Client: Which surface does this nanobody cover? The target is a STAS/SEC14 domain-containing protein from a Bacillota bacterium.

Target sequence: MEIKTLTHKGKELLYLDFSYGDMLDKKQEVLNLIEEAKSYIAKQAPNSLLTLTNVTGLRFSMELVNTIKDFSLHNQPYVKAAAIVGIAGIQKVAYDAVIKLTKRNIPLFPSVEEAMDWLVEQ

Starting nanobody: QVQLVESGGGLVQAGGSLRLSCAASGFTSSDYVVHWYRQAPGKEREWVAAIIDDDSNTHYADSVKGRFTISRDNAKNTVYLQMNSLKPEDTAVYYCNVLAEDEGGDIVEYWGQGTQVTVSS

Predicted structure:
């Protein structure tokens, strides 16, 4: 799990890699990464970020729903466009719940490459 | 006060059907998400089904797909789980779980007390 910037087709993307994170047995590691991301994002210009979030293999906990909502609201003034990869199975239930409750819609992509291609056109 | 009351459990023979109800009260809107979970003796609680909106956005665990149907009646603030082709392996306490926004804007999780389903062979 990590946060890093990527360059794709001449544009900078913020990559939020939560892949194989574990809210059930290693909750604090996931929460620490979220706080690191919030701190980084808060230093950026308004409406400037292209963000890619990877949740492949993330073990979900219902405690995360409130944290995701808070994270989404925190980031909203800074994010020009956002994309998610790695939603499968039970994660889709959590994704749909968060979208319903926050009234945001962040598009899902089947791969990192497709998400990056879409993001650089925004 | 938010309250969840499950009902409709009972004893049924394998191959039979039951319909569970989750009556929700104390919510100020119908903008809440409902899950069904179940817990068999000696096992961890497992997720069964979810309804995100009305019947247009539903999800099922692989073990119940094609046999169970989740639905909701927003006018009655009630969610249903229609359980068909029941198997002894479906024997469990079934719990209603609701995710909703509170007055302060936080997402809160609510659990019912559960309703027993027993499927005899």
């Amino acid at each position: 799990m990590e946060i890093k910037t990527l360059t794709h087709k001449g544009k900078e993307l913020l990559y939020l890699d939560f892949s194989y994170g574990d809210m059930l047995d290693k909750k604090q590691e996931v929460l620490n990464l979220i706080e690191e991301a919030k701190s980084y994002i808060a230093k950026q210009a308004p409406n400037s970020l292209l963000t890619l979030t990877n949740v492949t293999g993330l073990r979900f906990s219902m405690e995360l729903v409130n944290t995701i909502k808070d994270f989404s609201l925190h980031n909203q003034p800074y994010v020009k466009a956002a994309a998610i990869v790695g939603i499968a199975g039970i994660q889709k239930v959590a994704y749909d719940a968060v979208i319903k409750l926050t009234k945001r819609n962040i598009p899902l992509f089947p791969s990192v490459e497709e998400a990056m291609d879409w993001l650089v056109e925004q | 006060q938010v309250q969840l009351v499950e009902s409709g459990g009972g004893l049924v023979q394998a191959g039979g059907s039951l319909r569970l109800s989750c009556a929700a009260s104390g919510f100020t809107s119908s903008d809440y998400v409902v899950h069904w979970y179940r817990q068999a003796p000696g096992k961890e609680r497992e997720w069964v089904a979810a309804i995100i909106d009305d019947d247009s956005n539903t999800h099922y665990a692989d073990s119940v797909k094609g046999r169970f149907t989740i639905s909701r009646d927003n006018a009655k603030n009630t969610v249903y789980l229609q359980m068909n082709s029941l198997k002894p392996e479906d024997t469990a306490v079934y719990y209603c779980n609701v995710l909703a926004e509170d007055e302060g804007g936080d997402i809160v999780e609510y659990w019912g007390q559960g309703t027993q389903v027993t499927v005899s062979s």

Consultant: The site is a largely helical patch with adjoining loops, mixing hydrophobic and charged side chains. All structures and verdicts on binding here are computed, not measured. Numbering runs sequentially along each chain, and each candidate is compared with the parent, the best design so far.

Client: What does I107L do in the nanobody's CDR3?

Consultant: Predicted affinity falls. Neither version has a reliable pose, so contacts cannot say why.

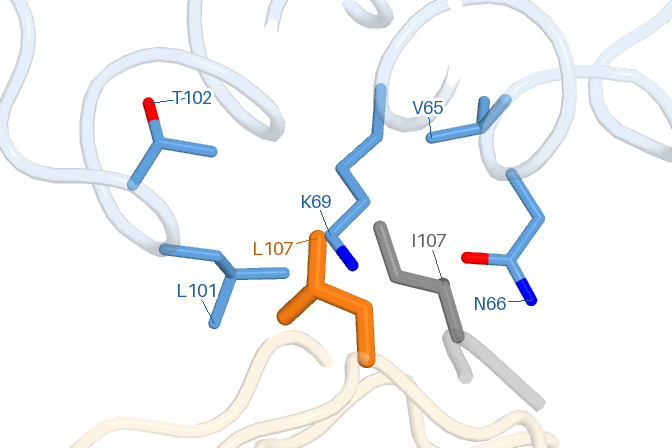
I107L near target V65, N66, K69 and L101, with the old side chain gray, the new one orange and target residues blue. The close-ups each come from a single predicted structure, whose polar contacts are dashed; only those that persist from model to model count as bonds in the text.

Client: And the smaller I107V?

Consultant: It also lowers predicted affinity. Valine keeps isoleucine's branching with one carbon fewer, but the placement remains too uncertain to interpret.

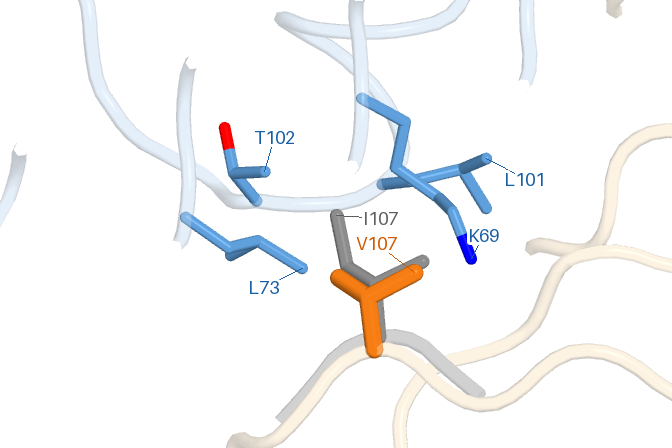
I107V near target K69, L73 and L101, with the old binder overlaid on the new pose.

Client: What about I52A in CDR2?

Consultant: Predicted affinity drops. Alanine removes most of a hydrophobic side chain, though no dependable pose shows what that costs.

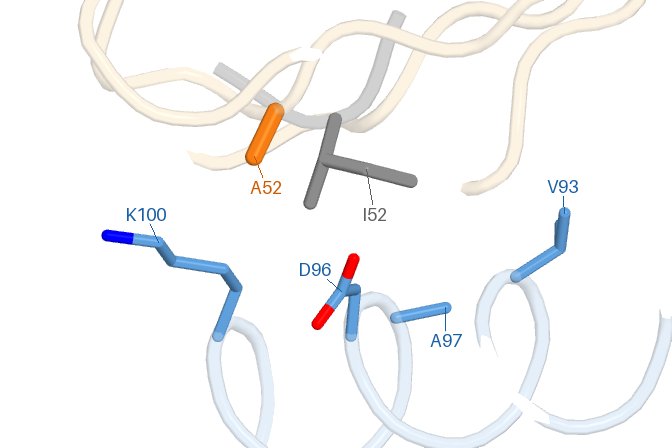
I52A near target V93, D96, A97 and K100.

Client: Suppose CDR2 takes I52F with N57S?

Consultant: The pair reduces predicted affinity. The pose is still unresolved and the effects are inseparable, so the starting sequence remains the parent.

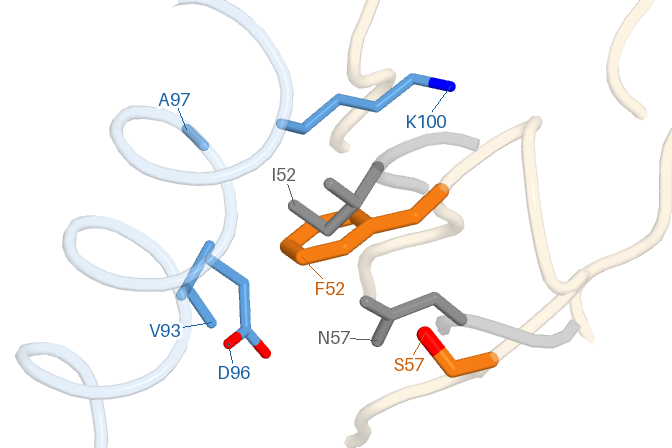
I52F and N57S near target V93, D96, A97 and K100.

Client: How about Y32F and H35I in CDR1?

Consultant: Predicted affinity rises, and a credible pose appears. Binder I35 packs against target V93, while F32 grazes target L101. Both mutations remove polar groups, which plausibly suits these hydrophobic partners, but neither can be credited alone. Both carry forward.

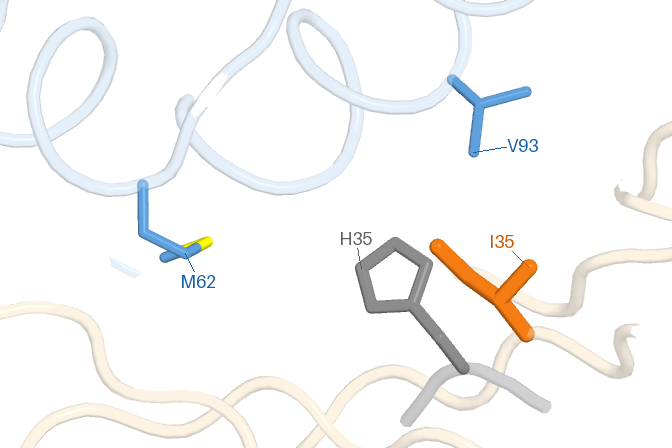
H35I with target M62 and V93.

Client: What follows from D106S in CDR3?

Consultant: Predicted affinity holds steady. The aspartate sits near the like charge of target D70, whereas serine brushes target N66 and K69, and binder D31 gains packing on target K100. Easing that repulsion apparently buys little, so the parent stays.

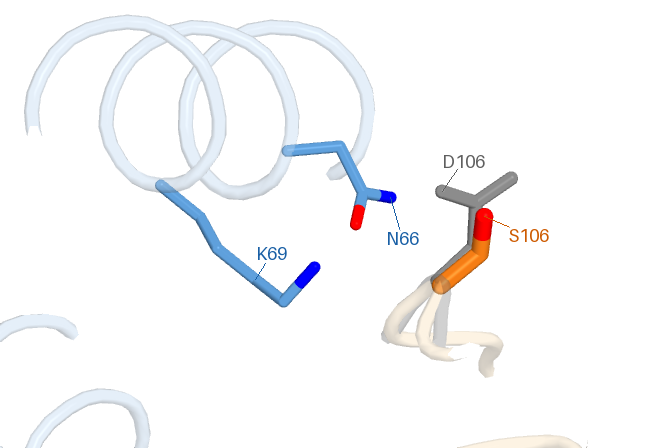
D106S with target N66 and K69.

Client: And F32P in CDR1?

Consultant: There is little change in predicted affinity. Proline gives up the light touch on target L101, and binder I107 leaves target M62 and V65. A new backbone hydrogen bond from binder D31 to target K100 may compensate. F32 is retained.

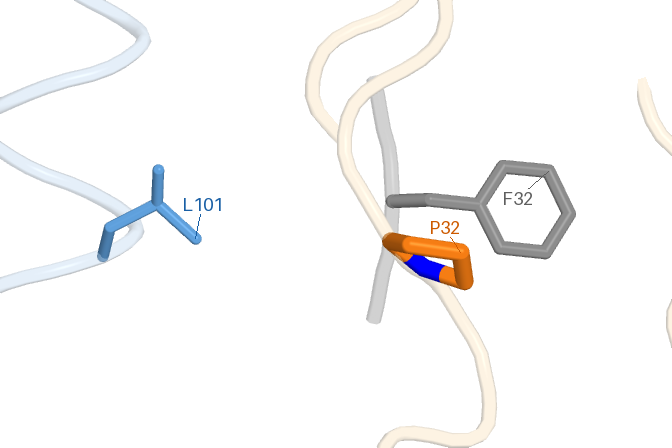
F32P with target L101.

Client: What if CDR2 gets I52N?

Consultant: Predicted affinity declines. Isoleucine packs against target D96, A97 and K100; asparagine keeps only A97. Despite new packing elsewhere, binder H59 loses its hydrogen bond to target D96, and binder I35 leaves target V93. Isoleucine's hydrophobic shape seems to fit this spot, consistent with the earlier alanine and phenylalanine candidates.

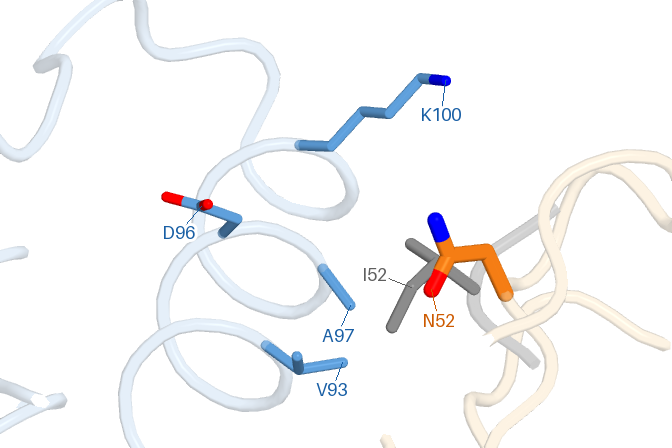
I52N with target V93, D96, A97 and K100.

Client: How does E101L in CDR3 fare?

Consultant: It raises predicted affinity and joins the parent. The binder's glutamate only skims the target's L101, which happens to share its number, while the new leucine packs against it. Replacing a charge beside a hydrophobic side chain likely makes that surface easier to bury.

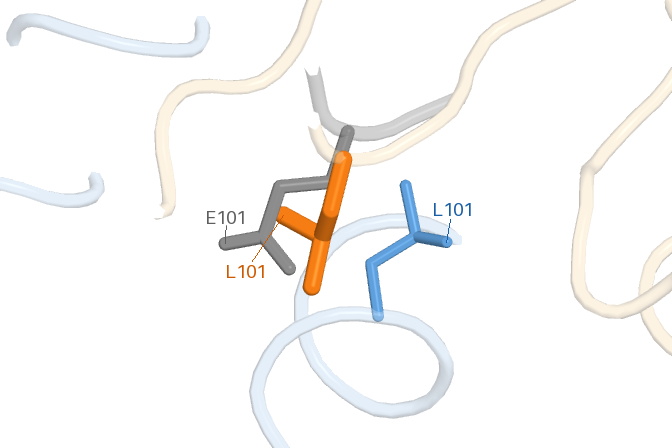
Binder E101L with target L101.

Client: And L99Y with G105N, both in CDR3?

Consultant: Predicted affinity goes down. Tyrosine keeps leucine's packing on target M62 and adds F60, and N105 preserves the backbone hydrogen bond to target K69. Binder I107, however, loses target V65. Either larger residue might disturb the loop, and neither is kept.

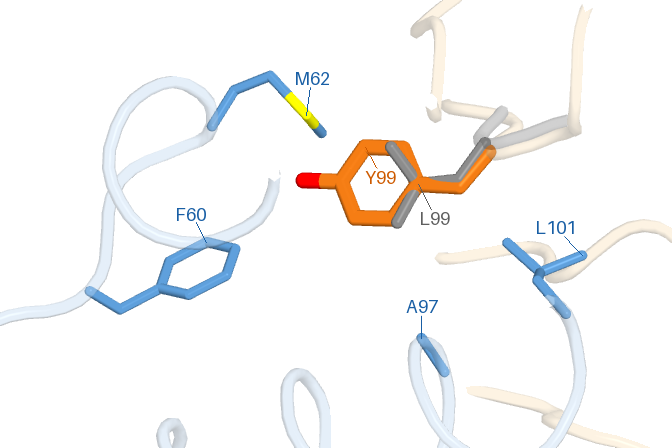
L99Y with target F60, M62, A97 and L101.

Client: What does N57H bring to CDR2?

Consultant: Predicted affinity is essentially unchanged. Histidine packs and hydrogen-bonds with target D96, which asparagine only brushes. An exposed hydrogen bond may merely replace one with water. N57 stays.

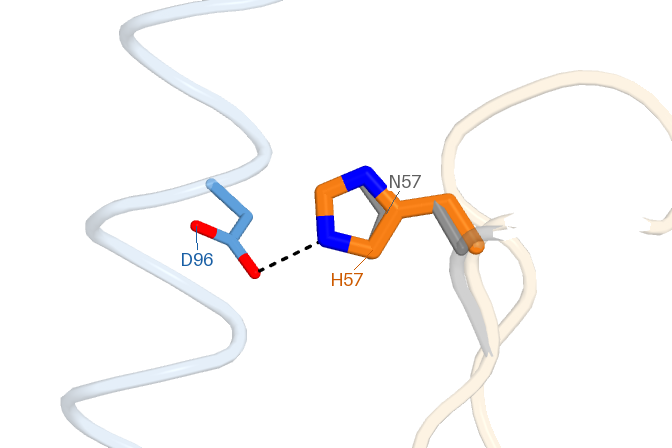
N57H with target D96.

Client: What about D31E and F32Q in CDR1, plus H59R in CDR2?

Consultant: Together they leave predicted affinity about level. Position 31 trades salt bridges with target K100 and K103 for glancing contacts, and Q32 has no stable partner. Binder R59 keeps the packing on target V93 and turns the hydrogen bond with target D96 into a salt bridge, while some packing elsewhere disappears. Gains and losses may cancel, and the parent stands.

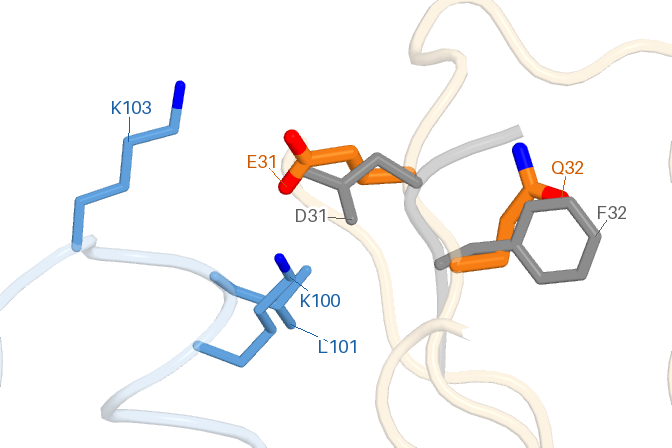
D31E and F32Q with target K100, L101 and K103.

Client: And D31W alone?

Consultant: Predicted affinity climbs, so this becomes the parent. Tryptophan surrenders the salt bridges to target K100 and K103 and makes no lasting contact itself. Its neighbor F32 now packs against target A97, K100 and L101, although binder V33, I35 and W47 lose some packing. The benefit looks indirect, perhaps from reseating CDR1.

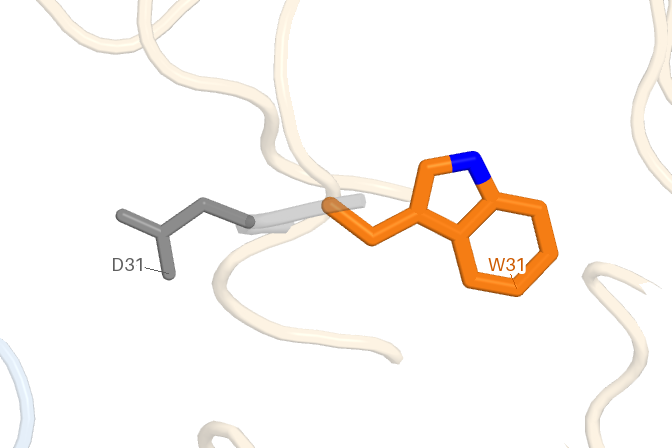
D31W, with the old binder overlaid on the new pose and no target residue close enough to draw.

Client: What happens with D53F in CDR2?

Consultant: Predicted affinity falls sharply. The salt bridge to target K100 gives way to weak touches on A97, K100 and L101, and the pose shifts. New packing forms, but binder F32 loses target K100, I35 loses target M62, and W47 loses target G89. A bulky ring seems poorly suited beside this lysine.

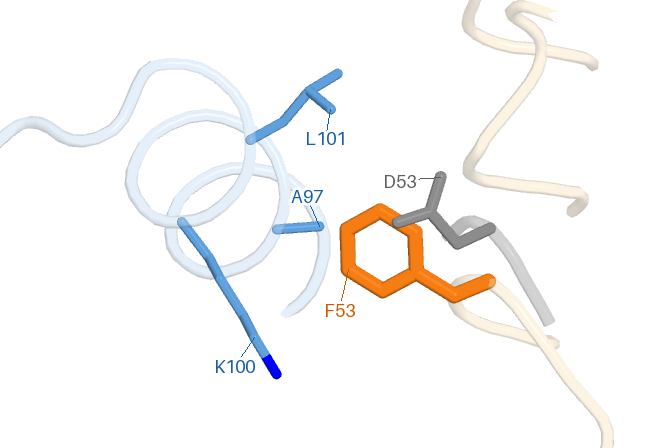
D53F with target A97, K100 and L101.

Client: How about W31D and F32Y in CDR1, with L101K in CDR3?

Consultant: The drop in predicted affinity is large. Binder D31 regains a salt bridge with target K100, but Y32 loses phenylalanine's packing on target A97, K100 and L101. Binder K101 hydrogen-bonds to the backbone of target L101 instead of packing against it. Polar contacts appear a poor exchange for this hydrophobic cluster, though no single mutation can be blamed.

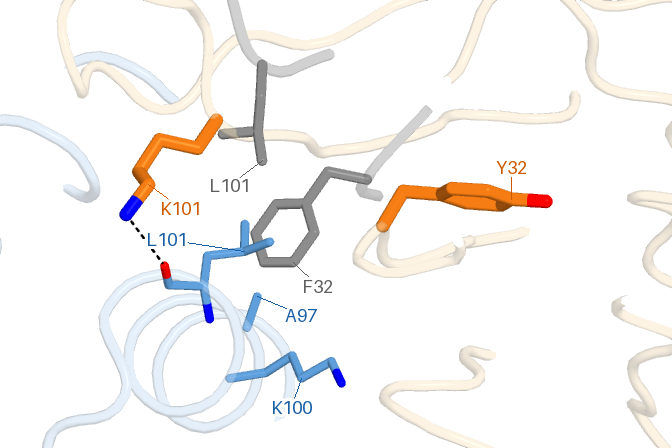
F32Y and L101K with target A97, K100 and L101.

Client: And S30D, D53Q and I107L, one in each CDR?

Consultant: Predicted affinity rises, and all three are adopted. Position 30 has no steady contact either way, and Q53 only grazes target K100, giving up the salt bridge. Like isoleucine, binder L107 packs on target V65 and L101 and makes a backbone hydrogen bond to target N66. Binder I52 gains packing on target A97, but the contacts hardly explain the improvement. I107L alone lowers predicted affinity in the starting sequence, so either context matters or its companions outweigh it.

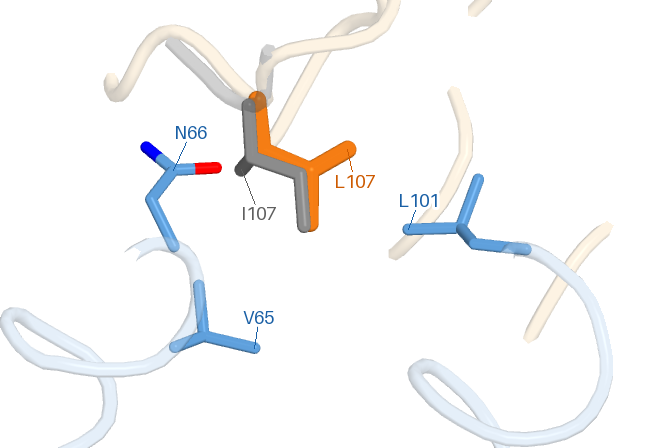
I107L with target V65, N66 and L101.

Client: What does L99T do in CDR3?

Consultant: It cuts predicted affinity steeply. Leucine lightly touches target M62 and V65, threonine holds neither, and binder E109 ends up near the like charge of target E63. Given the earlier tyrosine candidate too, leucine's size and hydrophobicity may help position the loop.

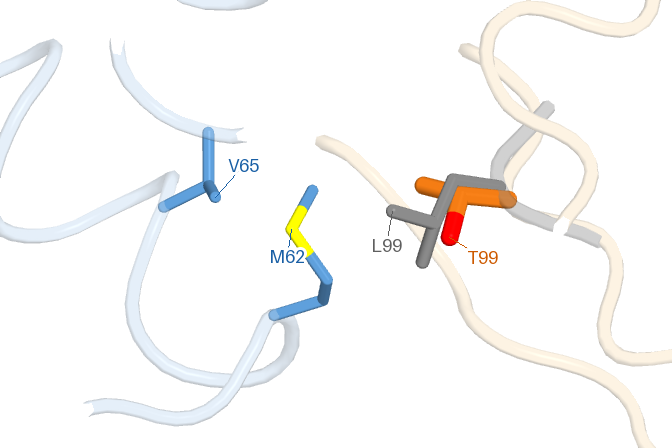
L99T with target M62 and V65.

Client: Which design is best overall?

Consultant: The one carrying S30D, D31W, Y32F, H35I, D53Q, E101L and I107L. Its predicted affinity is far above the start's, and its interface is modelled with confidence.

Final sequence: QVQLVESGGGLVQAGGSLRLSCAASGFTSDWFVVIWYRQAPGKEREWVAAIIQDDSNTHYADSVKGRFTISRDNAKNTVYLQMNSLKPEDTAVYYCNVLALDEGGDLVEYWGQGTQVTVSS

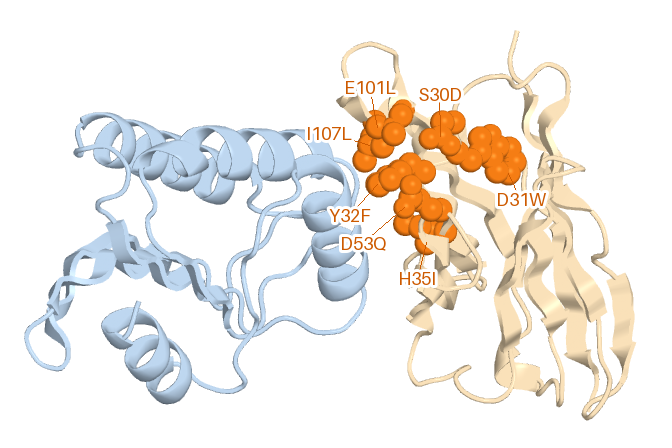
The final complex, with the target pale blue, the binder pale orange and side chains that differ from the start as orange spheres.

Client: So what does this target want from a binder?

Consultant: The predictions favor hydrophobic coverage with polar contacts around it. Binder F32 covers target A97, K100 and L101, and the binder's leucines at 101 and 107 also meet target L101, with L107 reaching V65. Binder I35 rests on target M62, and I52 spans target V93, D96, A97 and K100. Framework Y37 and W47 cover target I90.

Among the modelled polar contacts, binder E44 pairs with target R59, D106 with target K69, and H59 with target D96. The CDR3 backbone hydrogen-bonds to target N66 and K69.

The predictions also favor leucine at binder position 99 and tryptophan at 31, despite little direct contact. They argue against shrinking I52 or making it polar, threonine at 99, phenylalanine at 53 and a charge at 101. Extra hydrogen bonds or salt bridges are not reliably rewarded, especially when they cost hydrophobic packing.